Biochemist: An aspartate flanked by leucines stands out in this site, a stretch of loops on a pentapeptide repeat-containing protein from Nocardia jinanensis.

The target sequence is: MLLSGSGLDFTNSDLSGLDLLGAELSEAILTDVKLIGTDLYTAWLTAADIRRADLSGADLRKVQGRGCHAQHAVFHGADL

The starting 72-residue minibinder is: NREELMELKQEKVKELREALKAGASEEEMMAAIAKAKEELLKEVEPEFKESVKKWAKFAKIVFKKEIEALNQ

A model of the two together, with the target as the first chain:
Amino acid sequence: MLLSGSGLDFTNSDLSGLDLLGAELSEAILTDVKLIGTDLYTAWLTAADIRRADLSGADLRKVQGRGCHAQHAVFHGADL
Amino acid sequence: NREELMELKQEKVKELREALKAGASEEEMMAAIAKAKEELLKEVEPEFKESVKKWAKFAKIVFKKEIEALNQ
Repeated sequence: MLLSGSGLDFTNSDLSGLDLLGAELSEAILTDVKLIGTDLYTAWLTAADIRRADLSGADLRKVQGRGCHAQHAVFHGADL
Repeated sequence: NREELMELKQEKVKELREALKAGASEEEMMAAIAKAKEELLKEVEPEFKESVKKWAKFAKIVFKKEIEALNQ
């Protein structure tokens, strides 16, 4: 089992540059979170709230993002 | 290789979650994460050492928030 923050509240946290490979973040609250350059390869973001999050430069390949809320999220240069 | 690193990380996460379920304090959890980080650093090739450090940093954030949520 990889690291799980499912359902946890990360509001306003700075997770930039960290290794979240395969992390279980379903239903996590990630509003206004900085995820700049973060490794999210294969992470689970199902139904997560990423509104206004900054995902610039993040590795989002193979992310499972069904039902996530992404209004005003920023993806400049992110890998999809 | 990266697959072996993922398996090592998963093994450490299992140990950390078991400690949390057993009632480990925030201080005990932070010490356990630091120990897991050091053990992984001894086992991985140099190219993976930064990944281990970044993983340990995220692990600290996750378990701190999990403990905070349990105290709510």

Structural biologist: Every structure and binding effect here is computed from a model's assessment of the interface, not measured.

Biochemist: Round one changes binder methionine 6 to proline and lysine 65 to methionine. Met6, in helix 1, touches target Leu21; Lys65, in helix 3, touches target Asp9 and Phe10 and hydrogen-bonds to the Asp9 backbone. Does this impair binding?

Structural biologist: Yes, predicted binding is impaired. Pro6 still touches Leu21, while Met65 adds target Leu8 but loses the hydrogen bond. That loss, or proline straining the helix, could be responsible.

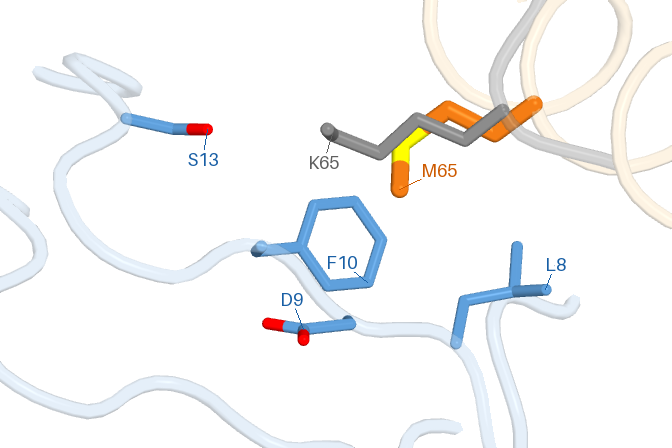
Lysine 65 to methionine near target Asp9 and Phe10, with the old side chain gray, the new orange and target residues blue. Throughout, dashed lines are the polar contacts of just the one model drawn; a bond that most other predictions lack is treated as absent in the text.

Biochemist: Binder Lys9, in helix 1, forms a salt bridge with target Asp19. Suppose we change lysine 9 to isoleucine. Would the binder be poorer?

Structural biologist: Yes, a poorer one, as modelled. Ile9 reaches target Leu2, but the bridge disappears and binder Trp55 also loses Asp19. A greasy contact apparently cannot replace the charge pair.

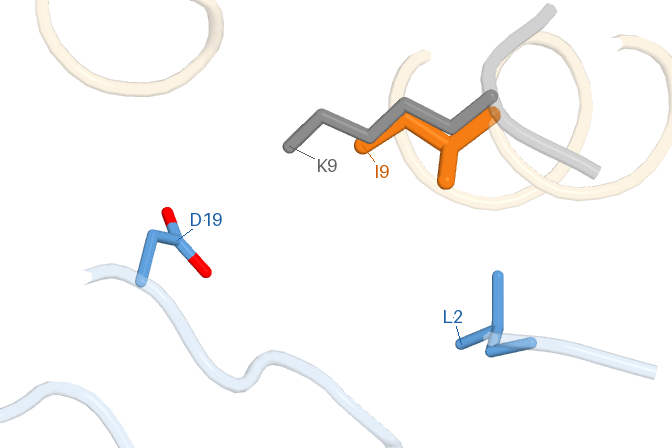
Lysine 9 to isoleucine, with target Leu2 and Asp19.

Biochemist: Binder Phe58, in helix 3, nestles among target Leu3, Leu15, Leu18 and Leu20. How does binding shift with phenylalanine 58 to leucine?

Structural biologist: The prediction shifts sharply downward. No reliable binding arrangement emerges, so there are no contacts to interpret. Perhaps leucine is too small to span this hydrophobic cluster.

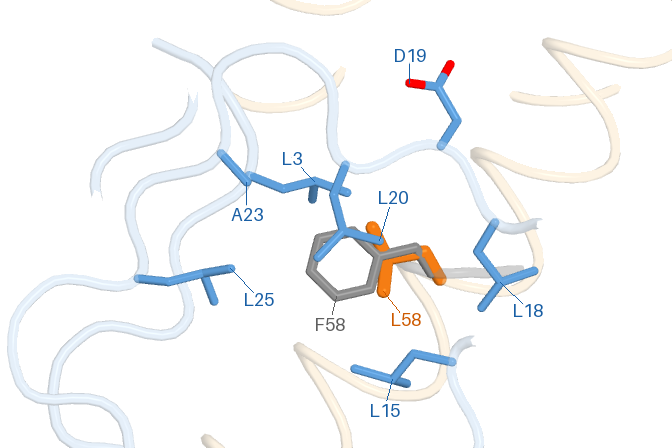
Phenylalanine 58 to leucine, with target Leu3, Leu15, Leu18 and Leu20.

Biochemist: In helix 1, Glu7 has no stable target partner and Gln10 touches target Leu2. Is the binder worse after glutamate 7 to lysine and glutamine 10 to methionine?

Structural biologist: No, it is predicted to bind about the same. Lys7 finds no partner either, and Met10 adds target Met1 without evident benefit. The starting design remains the running best.

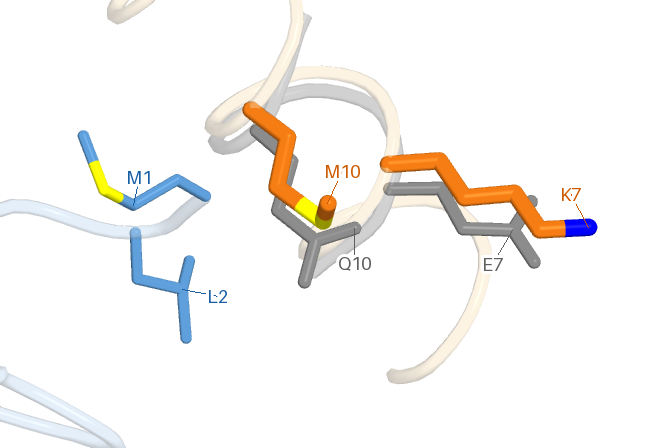
Glutamine 10 to methionine and glutamate 7 to lysine, with target Met1 and Leu2.

Biochemist: Phe63, in helix 3, only grazes target Leu3. Does phenylalanine 63 to alanine make binding tighter or looser?

Structural biologist: Looser, in the model. Ala63 has no lasting contact. Binder Val62 gains target Leu3 and Phe10, but binder Gln10 loses target Leu2 and binder Phe58 loses Leu3. The ring may help position its neighbours.

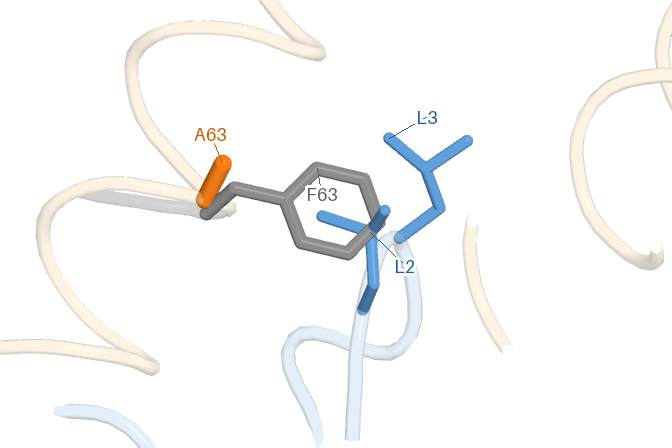
Phenylalanine 63 to alanine, with target Leu2 and Leu3.

Biochemist: Next come lysine 9 to leucine and lysine 65 to arginine, at the bridge to target Asp19 and the hydrogen bond to target Asp9. Do they impair binding?

Structural biologist: Yes, computed binding is impaired. Arg65 keeps its bond and adds one to target Ser13. Leu9 touches target Leu2, but both it and binder Trp55 lack contact with Asp19. As with isoleucine, the missing bridge is the likely cost.

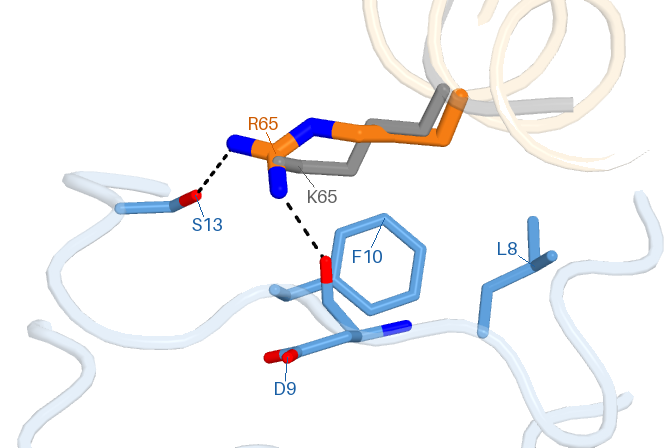
Lysine 65 to arginine, with target Asp9, Phe10 and Ser13.

Biochemist: Arg17, in helix 1, rests against target Met1, and binder Phe58 sits in the leucine cluster. With arginine 17 to leucine and phenylalanine 58 to methionine, would the binder be poorer?

Structural biologist: Yes, it is expected to be. Leu17 loses Met1. Met58 keeps the leucines and adds target Asp19, which binder Lys54 loses. Either substitution could be at fault.

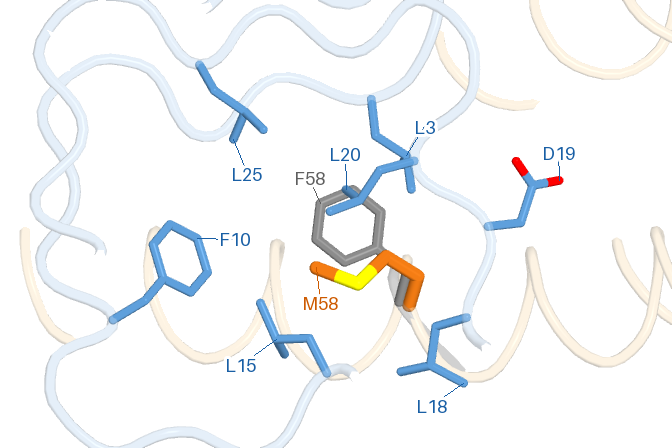
Phenylalanine 58 to methionine, with target Leu3, Leu15, Leu18 and Asp19.

Biochemist: How does binding shift with glutamine 10 to lysine, beside target Leu2, and phenylalanine 63 to tyrosine, at the fringe of target Leu3?

Structural biologist: It shifts upward in the prediction, making this the running best. Lys10 keeps Leu2, and Tyr63 settles against Leu3. That firmer aromatic contact may help, though neither substitution is tested alone.

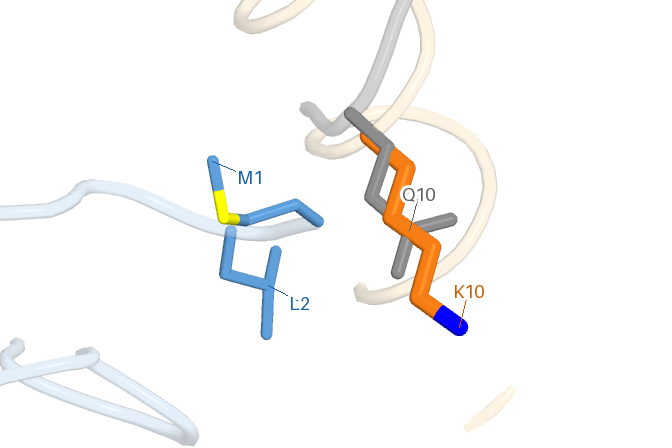
Glutamine 10 to lysine, with target Met1 and Leu2.

Biochemist: In helix 3, Ala59 touches target Leu3, and Ile61 touches target Phe10 and Leu15. After alanine 59 to histidine and isoleucine 61 to leucine, is the binder worse than the running best?

Structural biologist: Yes, predicted binding is far worse. Binder His59, Trp55 and Phe58 all lose Leu3, and Leu61 loses Leu15, although binder Lys9 gains target Leu21. Histidine may crowd Leu3 out, but Leu61 could contribute.

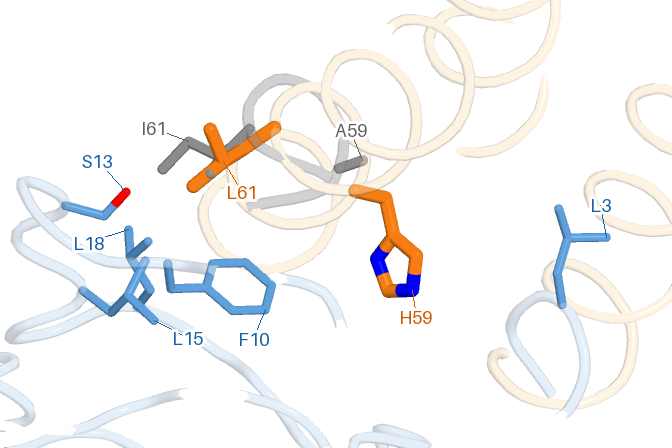
Isoleucine 61 to leucine and alanine 59 to histidine, with target Leu3, Phe10 and Leu15.

Biochemist: At that same contact with target Leu3, does alanine 59 to leucine alone tighten or loosen binding?

Structural biologist: Modelled binding is much looser. Leu59 still touches Leu3, but binder Lys10, Arg17 and Trp55 lose target Leu2, Met1 and Leu3, respectively. Extra bulk seems to displace the target's N-terminal segment, even when hydrophobic.

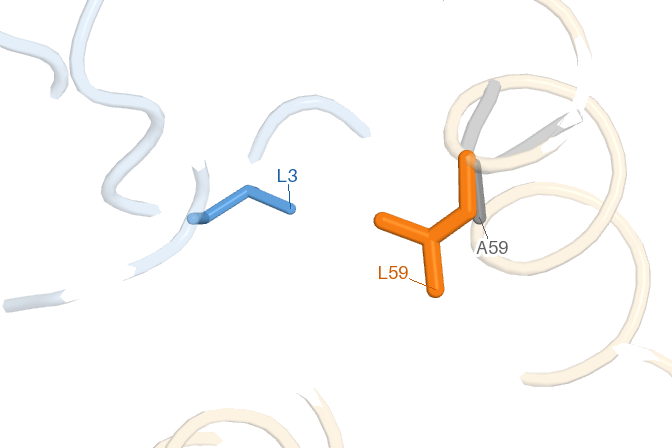
Alanine 59 to leucine, with target Leu3.

Biochemist: Glu66, in helix 3, just brushes target Ser4 and Leu8. Does glutamate 66 to lysine impair binding?

Structural biologist: No, it improves predicted binding and joins the running best. Lys66 hydrogen-bonds to the Ser4 backbone. Unlike glutamate, lysine can donate to a carbonyl, which plausibly outweighs binder Arg17 losing target Met1.

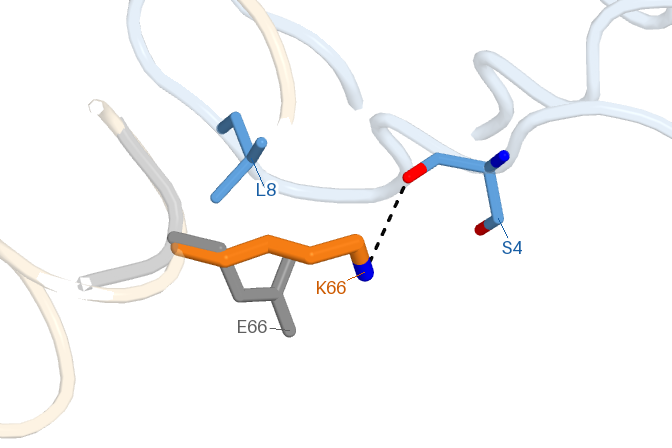
Glutamate 66 to lysine, with target Ser4 and Leu8.

Biochemist: Suppose phenylalanine 58 to methionine now comes alone, within the target's leucine cluster. Would the binder be poorer?

Structural biologist: Yes, far poorer by prediction. Met58 again touches the leucines and target Asp19, binder Lys54 loses Asp19, and binder Met6 gains target Leu2. A flexible chain probably fills the cluster less well than a broad, rigid ring.

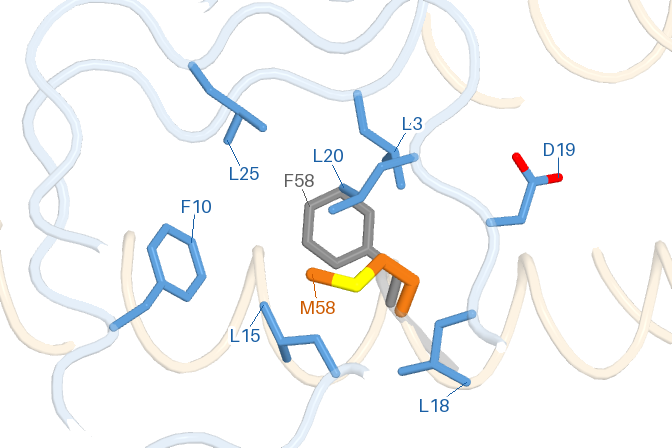
Phenylalanine 58 to methionine, with target Leu15, Leu18, Asp19 and Leu20.

Biochemist: How does binding shift with methionine 6 to lysine and alanine 59 to leucine, at the contacts with target Leu21 and Leu3?

Structural biologist: Steeply downward, as computed. Lys6 keeps Leu21 and hydrogen-bonds to target Thr42, but Leu59 scarcely reaches Leu3 and binder Trp55 loses it. Given its effect alone, Leu59 is the likelier cause.

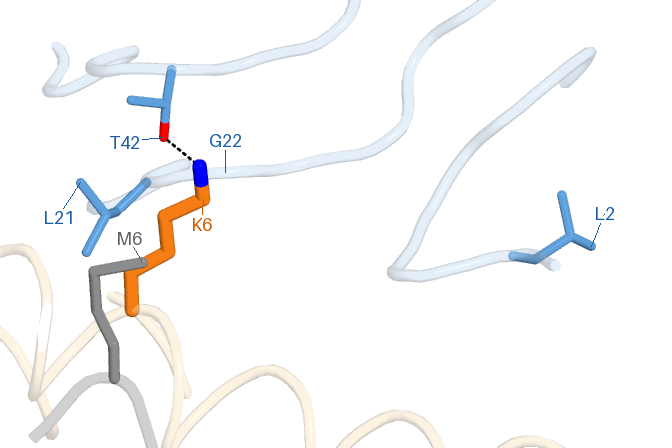
Methionine 6 to lysine, with target Leu21 and Thr42.

Biochemist: In helix 1, Lys10 touches target Leu2, and Val13 touches target Leu2 and Leu3. Is the binder worse after lysine 10 to glutamate and valine 13 to alanine?

Structural biologist: No, expected binding is about the same, so the running best stands. Both keep Leu2, Ala13 loses Leu3, and binder Arg17 gains a hydrogen bond to the target's Met1 backbone. Charge at position 10 seems unimportant, unless the effects cancel.

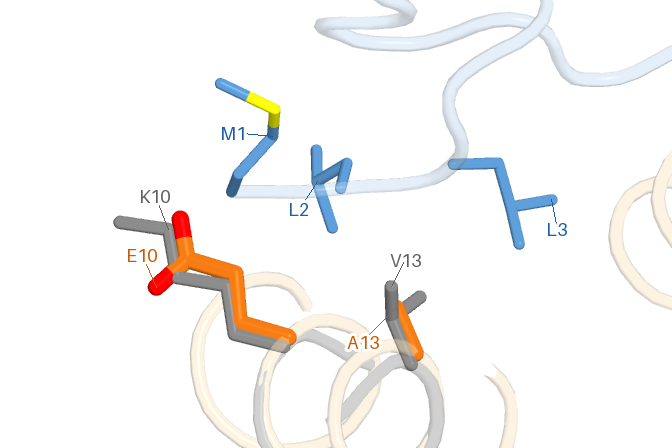
Valine 13 to alanine and lysine 10 to glutamate, with target Met1, Leu2 and Leu3.

Biochemist: Arg2, in helix 1, bridges to target Asp39 near the like-charged target Arg61. Does arginine 2 to lysine, with phenylalanine 58 to methionine in the leucine cluster, tighten or loosen binding?

Structural biologist: It loosens greatly in the model. Lys2 keeps both neighbours and Met58 sits as before, while binder Lys54 loses target Asp19 and binder Ile61 loses target Phe10. The missing ring probably explains the drop.

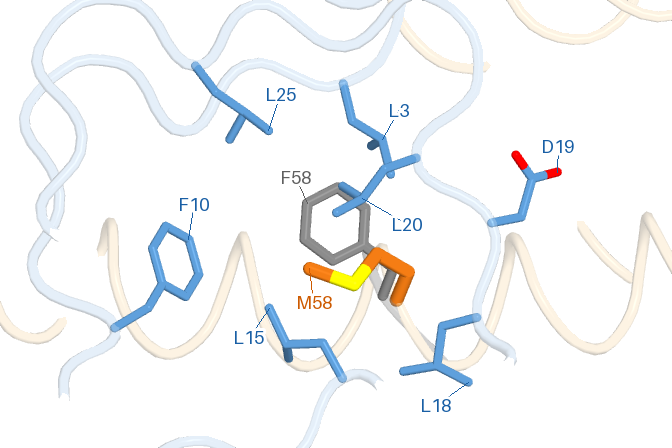
Phenylalanine 58 to methionine, with target Phe10, Leu15, Leu18 and Asp19.

Biochemist: Binder Lys9 pairs with target Asp19, and Lys57, in helix 3, leans on target Leu18. Do lysine 9 to arginine and lysine 57 to glutamate impair binding?

Structural biologist: No, predicted binding improves, and both enter the running best. Arg9 keeps the bridge, while Glu57 only skims Leu18. Arginine's broad charged group may suit the carboxylate, but the contacts don't settle which substitution helps.

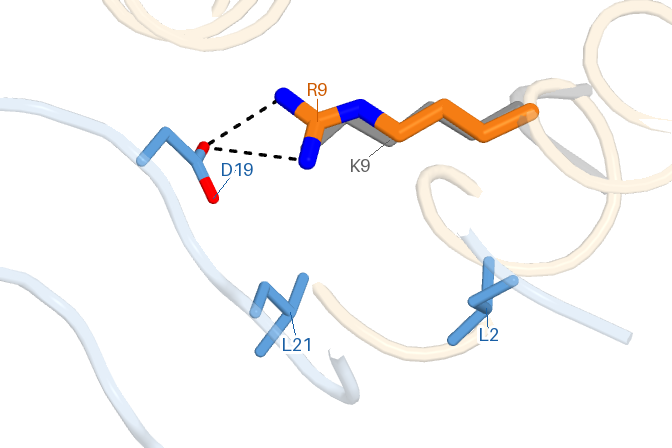
Lysine 9 to arginine, with target Leu2, Asp19 and Leu21.

Biochemist: Binder Lys10 touches target Leu2, and Lys54, in helix 3, lies against target Leu18 and Asp19. With lysine 10 to arginine and lysine 54 to methionine, would the binder be poorer?

Structural biologist: Yes, poorer as modelled. Arg10 leaves Leu2 and merely brushes target Met1. Met54 adds target Gly17 but removes a positive charge near Asp19. Either loss could matter.

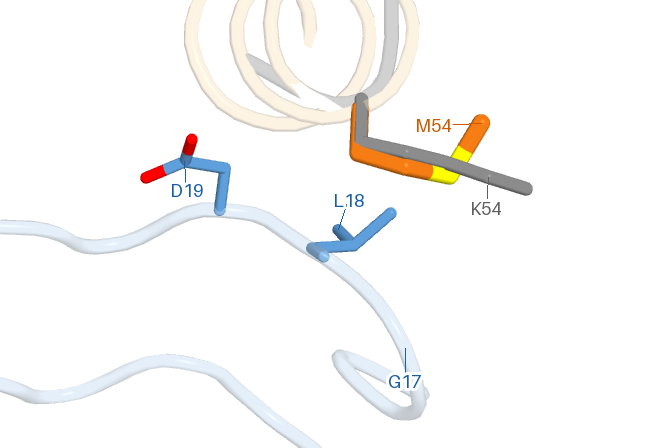
Lysine 54 to methionine, with target Gly17, Leu18 and Asp19.

Biochemist: How does binding shift with arginine 9 to lysine, at the bridge to target Asp19, and alanine 59 to aspartate, against target Leu3?

Structural biologist: Far downward, by prediction. Lys9 keeps the bridge and Asp59 touches Leu3, but binder Lys10 loses target Leu2 and binder Phe58 loses Leu3. Lys9 serves in earlier designs, so I mainly suspect the larger, charged aspartate beside a leucine.

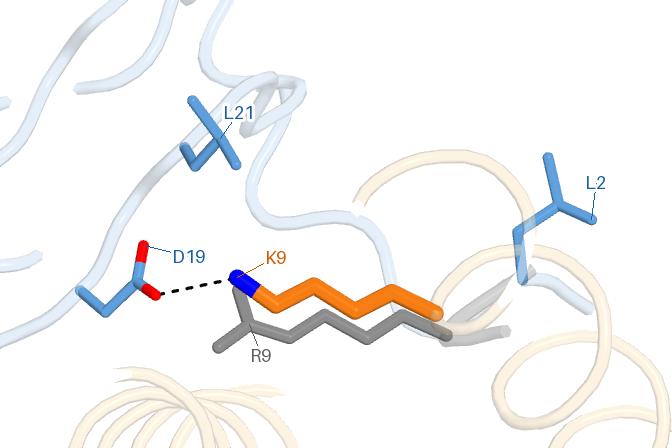
Arginine 9 to lysine, with target Leu2, Asp19 and Leu21.

Biochemist: Which design is best overall?

Structural biologist: The one from round sixteen, carrying Arg9, Lys10, Glu57, Tyr63 and Lys66. It is predicted to bind far better than the start, with a confidently modelled interface.

Its sequence is: NREELMELRKEKVKELREALKAGASEEEMMAAIAKAKEELLKEVEPEFKESVKKWAEFAKIVYKKKIEALNQ

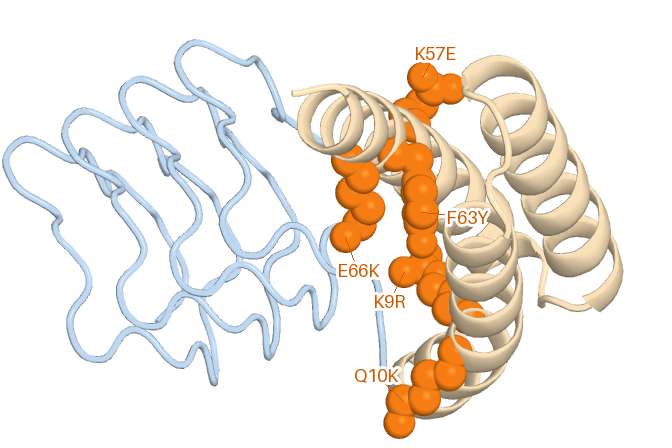
The final complex, with the target pale blue, the binder pale orange and side chains that differ from the start as orange spheres.

Biochemist: So what does this target want from a binder?

Structural biologist: The predictions favor a hydrophobic centre on helix 3: Phe58 in the target's leucine cluster, tiny Ala59 beside target Leu3, and Trp55 and an aromatic residue at 63 against that same leucine. Binder Ile61 covers target Phe10 and Leu15.

Around that centre, they favor a positive residue at binder position 9 for target Asp19, which binder Ser51 and Lys54 also contact, and hydrogen-bond donors at 65 and 66 for the target's backbone. Binder Arg2 pairs with target Asp39, while position 10 accepts varied side chains that keep touching target Leu2.

They argue against replacing the ring at binder position 58 with leucine or methionine, enlarging 59, trimming 63 to alanine, or trading the salt bridge at 9 for a hydrophobic contact.